# Reading the interface of a minibinder against HPr

The starting design is a helical minibinder of 81 residues that lays its first helix against an HPr family phosphocarrier protein from Coprococcus. Every structure and binding outcome here is a computational prediction, and none comes from an assay.

Target sequence: MVERKVKVAIPCGIHIRPAGIISHTANGFKADSRIIFGYHVINTASILNLVASGIHCGDIVSVECEGPDEQAALDGITSVLEDSTIQQ

Starting design: SPATFMDLFELLGDLVDAVKSGKATEKEIEDIVAKIRGAVSDLEANLSPKNDNAEFVKYIRNQLNTSGSDVEFAERMARTV

Backbone model:
């Protein structure tokens, strides 16, 4: 298992378009991925979990990935969360 | 070719943008919702029940079915997604 703290840079927060990008990215890996936000555990492959997460720009989250490609999954998901160019 | 999840997410984003602009006509909203209905149908036909987003497709279908109009559906989506 690998993990990384990330400051979310997506200007609109995790609305449908960013959530779609995150879910698509996560589903491209064999690793299981999750976002830890306070007491909440969010499945990154699930658009419903993502849009309901309440995560906004500037929030600090932990990303956890576990599986054969866990480092690639971590790099991919954190890259999306840190992408300040993603629009609603 | 059949619609993908990325197609559905972009269409939902387009719908929300139309609502929040305050300038979209009812016809423009109806046209986007028609595309969403098509994307949902394609995903329902092609989606594995094990997909993590099978529940999302079911959620959108339910919102389509329980909305009294395309405009009501669009307003629900703008508040939710």
């Amino acid at each position: 298992m690998v993990e990384r703290k990330v400051k979310v840079a997506i200007p609109c927060g995790i609305h449908i378009r960013p959530a779609g990008i995150i879910s698509h990215t996560a589903n491209g890996f064999k690793a299981d991925s999750r976002i830890i936000f306070g007491y909440h555990v969010i499945n990154t492959a699930s658009i419903l979990n993502l849009v309901a997460s309440g995560i906004h720009c500037g929030d600090i989250v932990s990303v956890e990935c576990e599986g054969p490609d866990e480092q690639a999954a971590l790099d991919g998901i954190t890259s999306v969360l840190e992408d300040s160019t993603i629009q609603q | 070719s059949p619609a993908t999840f990325m197609d559905l997410f972009e269409l939902l984003g387009d719908l929300v943008d139309a609502v929040k602009s305050g300038k979209a006509t009812e016809k423009e909203i109806e046209d986007i919702v028609a595309k969403i209905r098509g994307a949902v149908s394609d995903l329902e036909a092609n989606l594995s029940p094990k997909n993590d987003n099978a529940e999302f497709v079911k959620y959108i279908r339910n919102q389509l079915n329980t909305s009294g109009s395309d405009v009501e559906f669009a307003e629900r989506m703008a508040r939710t997604v």

Along binder helix 1, M6 rests on target H24, F9 on target G20 and I47, and L12 on target I16, while E10, D14 and D17 form salt bridges with target R17. In a binder loop, D52 touches target A45, and N53 hydrogen-bonds to target S23 and the backbone of target A45 and I47. Binder F56, in helix 3, covers target I16, I47 and L48, and the terminal V81 meets target H15 and I16.

Each design is compared with its parent, the best design up to that point.

## E10Q+G13D+D14K+D52Q

Binder E10 and D14 pair with target R17, binder G13 grazes target I16 and R17, and binder D52 touches target A45. How does E10Q+G13D+D14K+D52Q fare?

It underperforms the parent in silico by a wide margin, and no reliable pose emerges. Removing two acids and placing a lysine near target R17 probably hurts, though no single swap can be blamed.

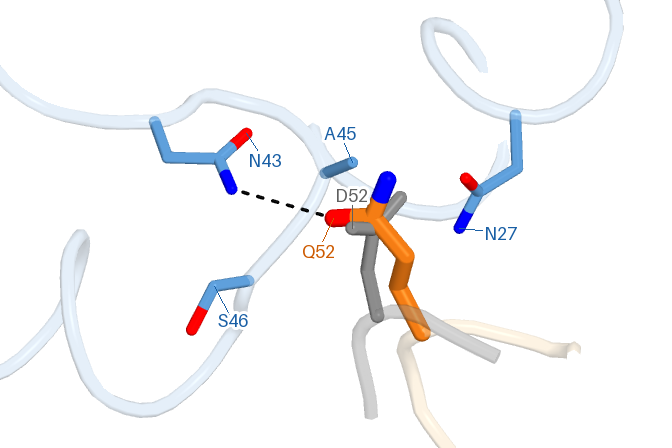
D52Q beside target N27, N43, A45 and S46, with the old side chain gray, the new one orange and target residues blue. The close-ups each come from a single predicted structure, whose polar contacts are dashed; the text goes by what most predictions agree on, which may be fewer bonds.

## V81R

The binder's V81 lies against target I16, and its backbone hydrogen-bonds to target H15 and I16. What does V81R do?

This design greatly underperforms in silico and cannot be placed on the target with confidence. A long, charged side chain is likely a poor partner for the nonpolar surface around target I16.

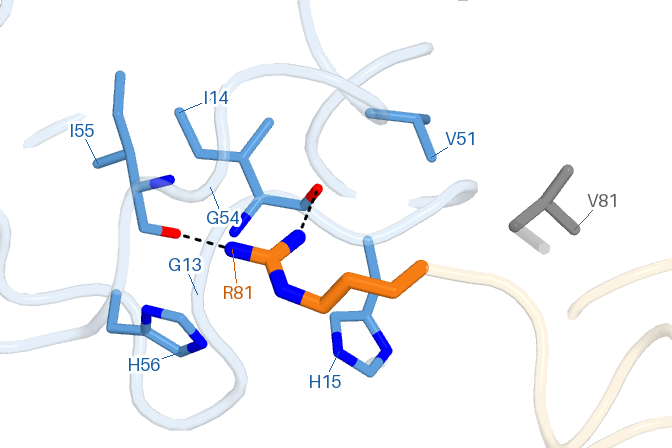
V81R with nearby target residues, including H15, V51 and I55.

## F9V

In binder helix 1, F9 sets its ring against target G20 and I47. What follows from F9V?

The design far outperforms its parent in silico and becomes the new parent. V9 touches target I16 and G20, while binder F5, M6 and E10 gain packing against target I47, G20 and R17, respectively. The smaller side chain probably lets the whole helix settle closer.

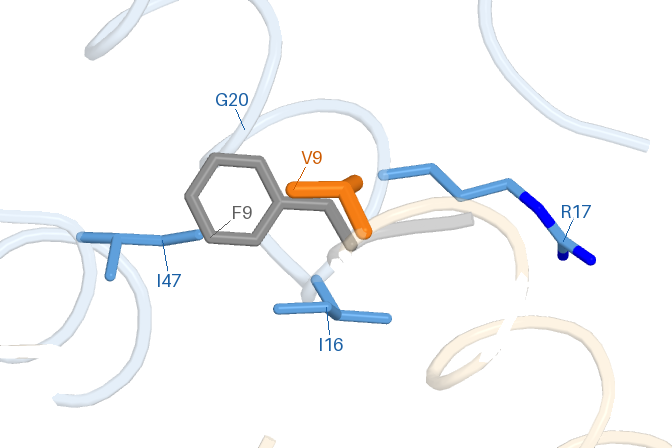
F9V among target I16, R17, G20 and I47.

## L12P

Binder L12 leans on target I16 from helix 1. How does L12P compare?

In silico, it underperforms severely. P12 only brushes target I16, and binder M6 and E10 lose packing contacts, although binder D52 gains one with target S46. Proline lacks the backbone NH that a helix uses for hydrogen bonding, so it probably distorts this stretch.

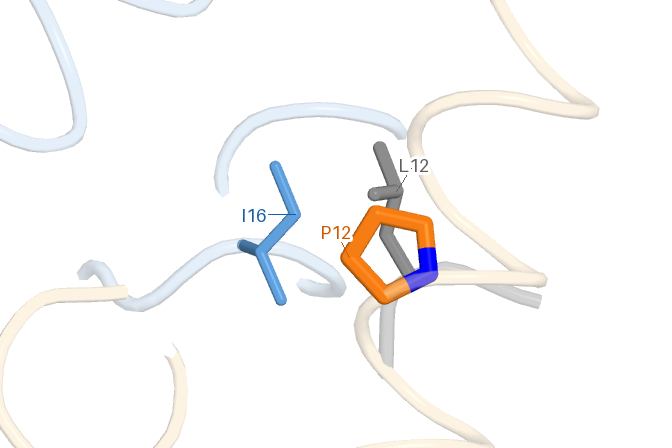
L12P next to target I16.

## D17T+D52Y+F56V+V81E

Binder D17 pairs with target R17, D52 touches target A45, F56 covers target I16, I47 and L48, and V81 holds target I16. What comes of D17T+D52Y+F56V+V81E?

The combination heavily underperforms in silico, with no dependable pose. A lost salt bridge, a smaller nonpolar anchor and a charge beside target I16 are all plausible causes, but their effects cannot be separated.

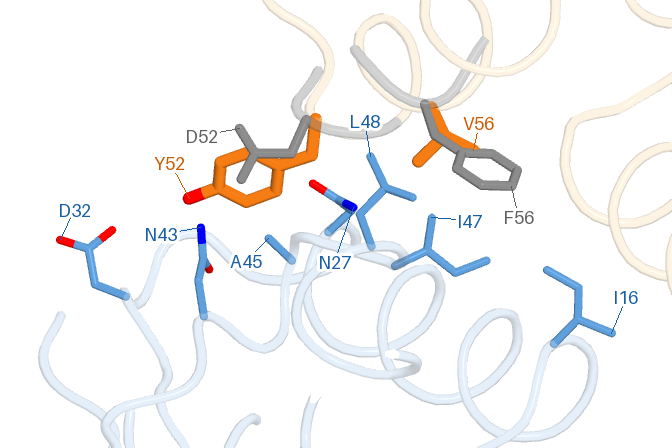
D52Y and F56V laid onto the parent's pose, near target I16, N43, A45, I47 and L48.

## L12Y

The parent's L12 makes a nonpolar contact with target I16. What happens with L12Y?

The swap underperforms in silico. Y12 still reaches target I16, but binder V81 loses both its packing and its backbone hydrogen bond there. The larger ring may crowd the binder's terminus away from the residue they share.

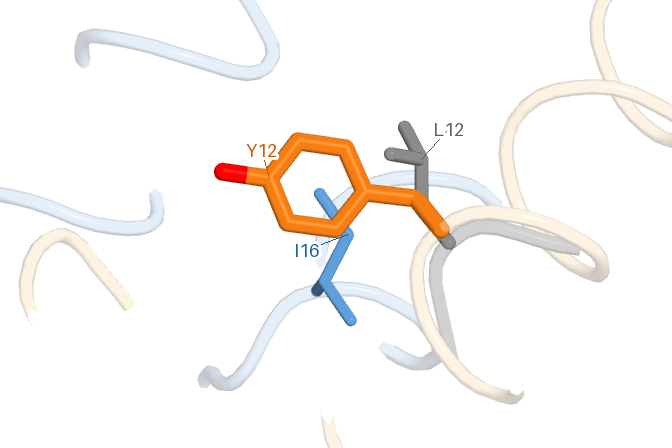
L12Y alongside target I16.

## F56Y

From binder helix 3, F56 spans target I16, I47 and L48. How does F56Y, which adds a hydroxyl, perform?

It underperforms the parent in silico. Y56 touches the same residues, and binder V81 even gains a backbone hydrogen bond to target H15, so the contacts do not explain the result. One possibility is the cost of burying a polar group in a nonpolar patch.

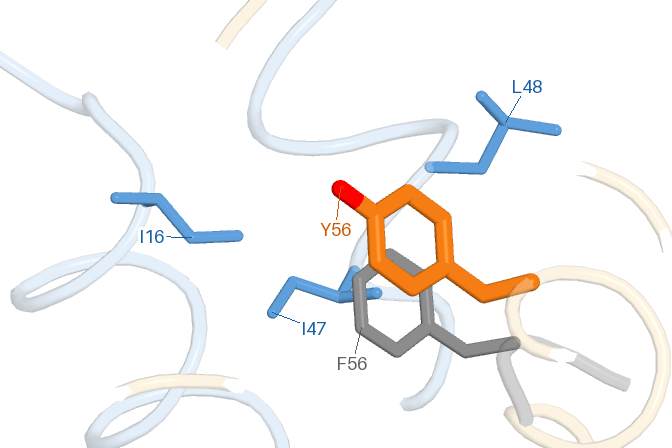
F56Y with target I16, I47 and L48.

## N53V

In the current parent, the loop residue N53 hydrogen-bonds to target N27. What is the effect of N53V?

This design outperforms the parent in silico, and the swap is carried forward with F9V. V53 scarcely reaches target N27, and binder F5 shifts from target I47 to H24. The contacts offer no clear reason, though an exposed hydrogen bond may be worth little when water can replace it.

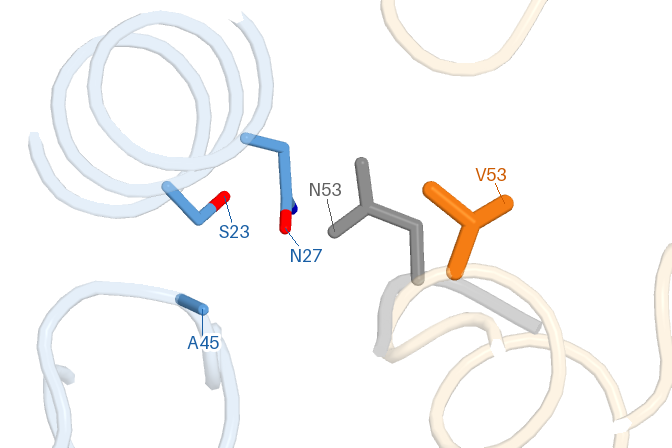
N53V near target S23, N27 and A45.

## E10L

Binder E10, in helix 1, both lies along target R17 and forms a salt bridge with it. Where does E10L leave the design?

It underperforms sharply in silico. L10 still lies along target R17, but the salt bridge is gone. Elsewhere, binder F56 gains contact with target I16, and binder M6 loses target I21. Since the packing on the arginine survives, the missing charge is the likely cause.

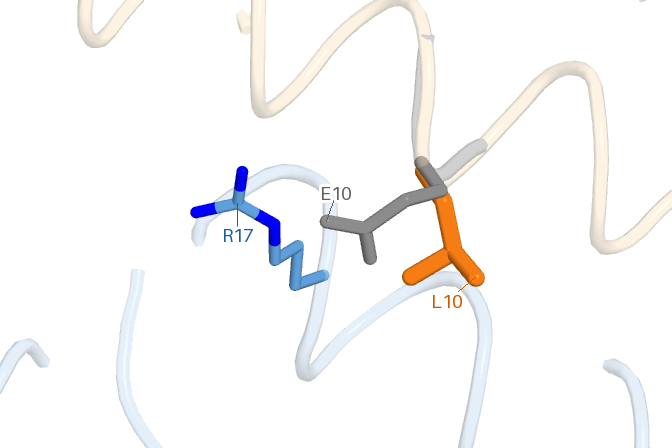
E10L beside target R17.

## V9D+E10Q+L12I+D52Y

Binder V9 touches target I16 and G20, E10 pairs with target R17, L12 meets target I16, and D52 rests on target A45. How does V9D+E10Q+L12I+D52Y do?

By a large margin, it underperforms in silico, and its position on the target is uncertain. Burying an acid at binder position 9 and neutralizing position 10 could each be costly, though neither swap is tested alone.

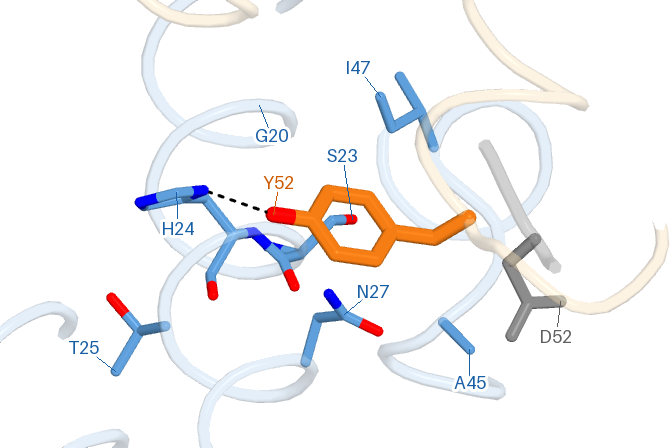
D52Y with target residues including S23, H24, N27, A45 and I47.

## V81L

The parent's terminal V81 contacts target I16 through both packing and a backbone hydrogen bond. What does V81L bring?

The two designs perform about equally in silico, so the parent stays. L81 keeps both contacts and adds a backbone hydrogen bond to target H15, while binder F5 picks up target I47. The site appears to accept either aliphatic side chain, and the added contacts bring no evident benefit.

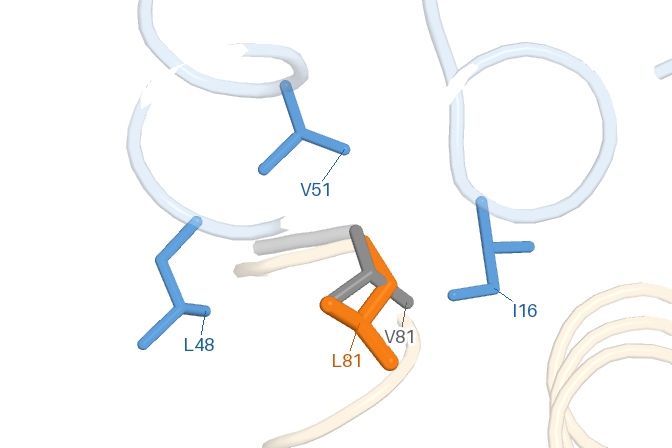
V81L near target I16, L48 and V51.

## V81Y

Binder V81 again starts against target I16, bonded backbone to backbone. How does V81Y turn out?

Tyrosine underperforms valine in silico. Y81 spreads over target I16, L48 and V51 and gains a backbone hydrogen bond to target H15, but loses the one to I16. Fitting the ring probably pulls the terminal backbone out of place, at a cost that broader packing does not repay.

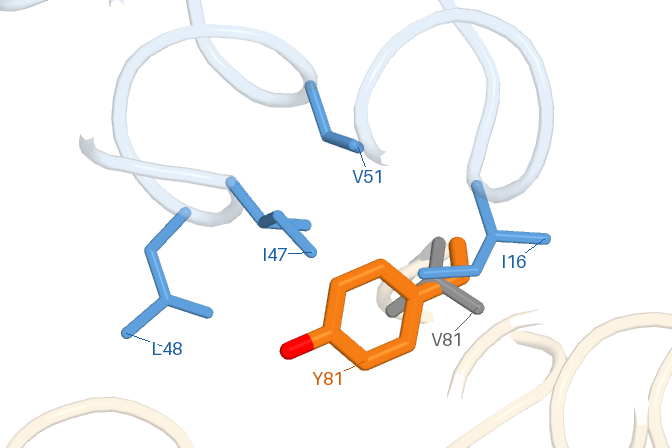
V81Y among target I16, I47, L48 and V51.

## F5M+V53N+Y59F+V81L

Binder F5, in helix 1, touches target G20 and H24, and V53 grazes target N27. Binder Y59, in helix 3, rests on target L48, and V81 holds target I16. What results from F5M+V53N+Y59F+V81L?

Together they outperform the parent in silico, and all four are carried forward. M5 lies on target I47. The restored N53 also touches I47 and hydrogen-bonds to target S23 and the backbone of target A45 and I47. F59 keeps target L48, L81 adds a backbone hydrogen bond to target H15, and binder F56 gains target I16.

A better fit around target I47 may account for the gain, but no swap can take sole credit. V81L alone makes little difference, and the earlier result for N53V suggests that the preference at position 53 depends on its surroundings.

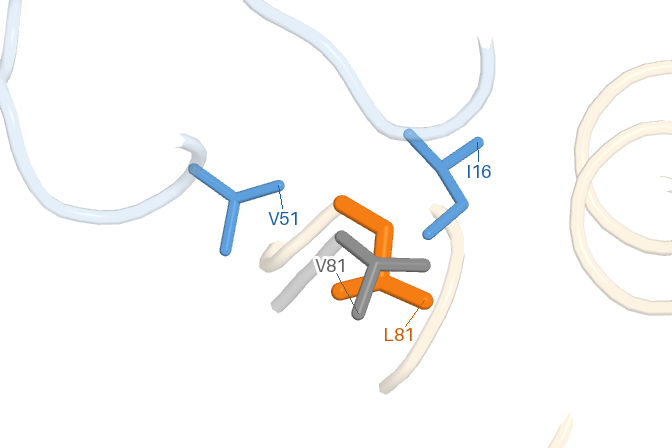
V81L with target I16 and V51.

## D52P

In the new parent's loop, D52 hydrogen-bonds to target N43 and touches target A45. How does D52P fare?

It roughly matches the parent in silico and is not kept. P52 retains the contact with target A45 but gives up the hydrogen bond. That bond may matter little, or a stiffer loop may offset its loss.

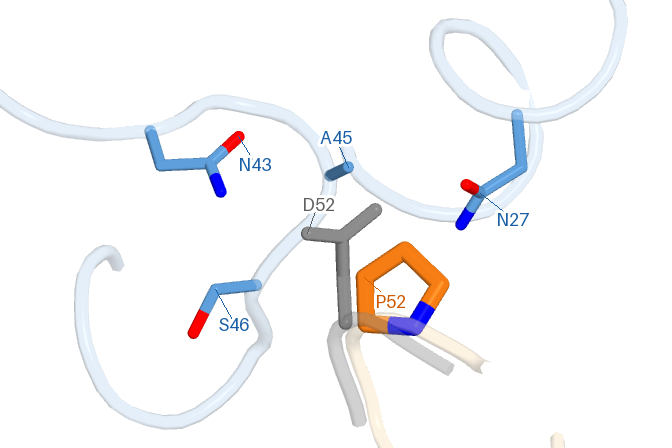
D52P near target N27, N43, A45 and S46.

## L12V

Binder L12 still sits against target I16. What does L12V do?

Performance in silico is essentially unchanged, and the parent keeps its leucine. V12 maintains the contact, and binder L81 gains one with target V51. A modest aliphatic side chain seems sufficient here.

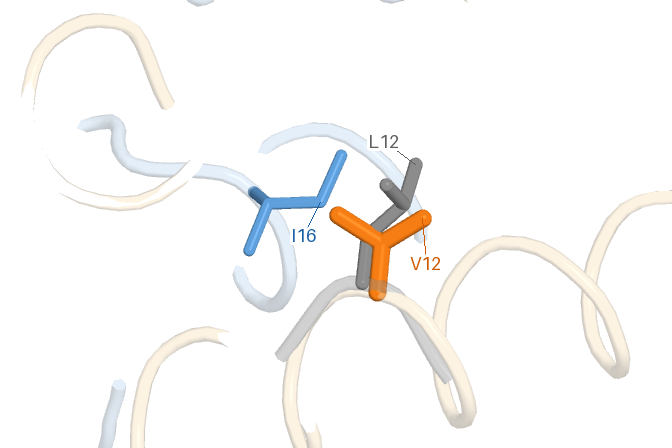
L12V beside target I16.

## P49G+N51D+D52P+D70S

The binder's loop residues P49 and N51, like D70 in helix 4, make no lasting contact with the target, while D52 meets target N43 and A45. How does P49G+N51D+D52P+D70S compare?

It comes out about level in silico, so the parent stands. P52 touches target A45, and the other new residues form no steady contacts, which probably explains the lack of change.

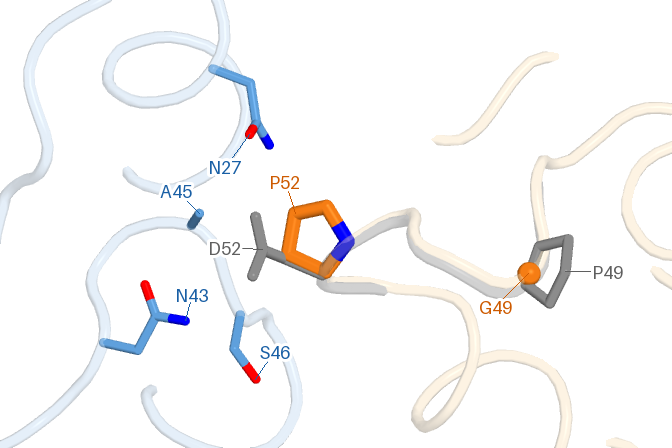
D52P and P49G with target N27, N43, A45 and S46.

## The best design

The best design overall is the one produced by F5M+V53N+Y59F+V81L: SPATMMDLVELLGDLVDAVKSGKATEKEIEDIVAKIRGAVSDLEANLSPKNDNAEFVKFIRNQLNTSGSDVEFAERMARTL

Because position 53 returns to asparagine, it differs from the start by F5M+F9V+Y59F+V81L. It far outperforms the starting design in silico, and its interface is predicted with confidence.

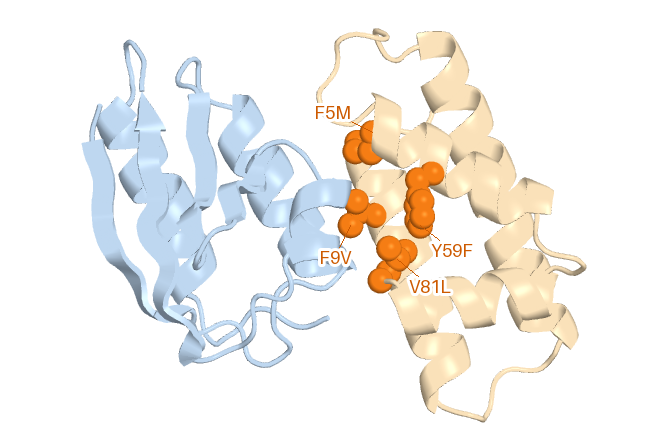
The whole final complex, with the target pale blue, the binder pale orange and side chains that differ from the start shown as orange spheres.

## What this target wants from a binder

The predictions favor acidic side chains around target R17, supplied by binder E10, D14 and D17. The evidence is clearest for E10, the only one swapped alone. Beside them, binder position 9 does much better with valine than with phenylalanine, probably because a compact nonpolar group allows a close approach to target G20.

They also favor well-fitted nonpolar cover for target I16, I47 and L48: leucine or valine at binder positions 12 and 81, and phenylalanine at 56. The terminal backbone should stay within hydrogen-bonding reach of target I16. Binder M5, N53 and F59 complete this surface, although their support comes from a combined swap. Binder position 52 tolerates proline, and positions 49, 51 and 70 appear permissive.

The predictions argue against removing the charge at binder position 10, placing proline at 12, putting arginine at 81, or using tyrosine at 12, 56 or 81. On this target, a side chain that makes more contacts does not necessarily improve predicted binding, and size and polarity appear to count for more.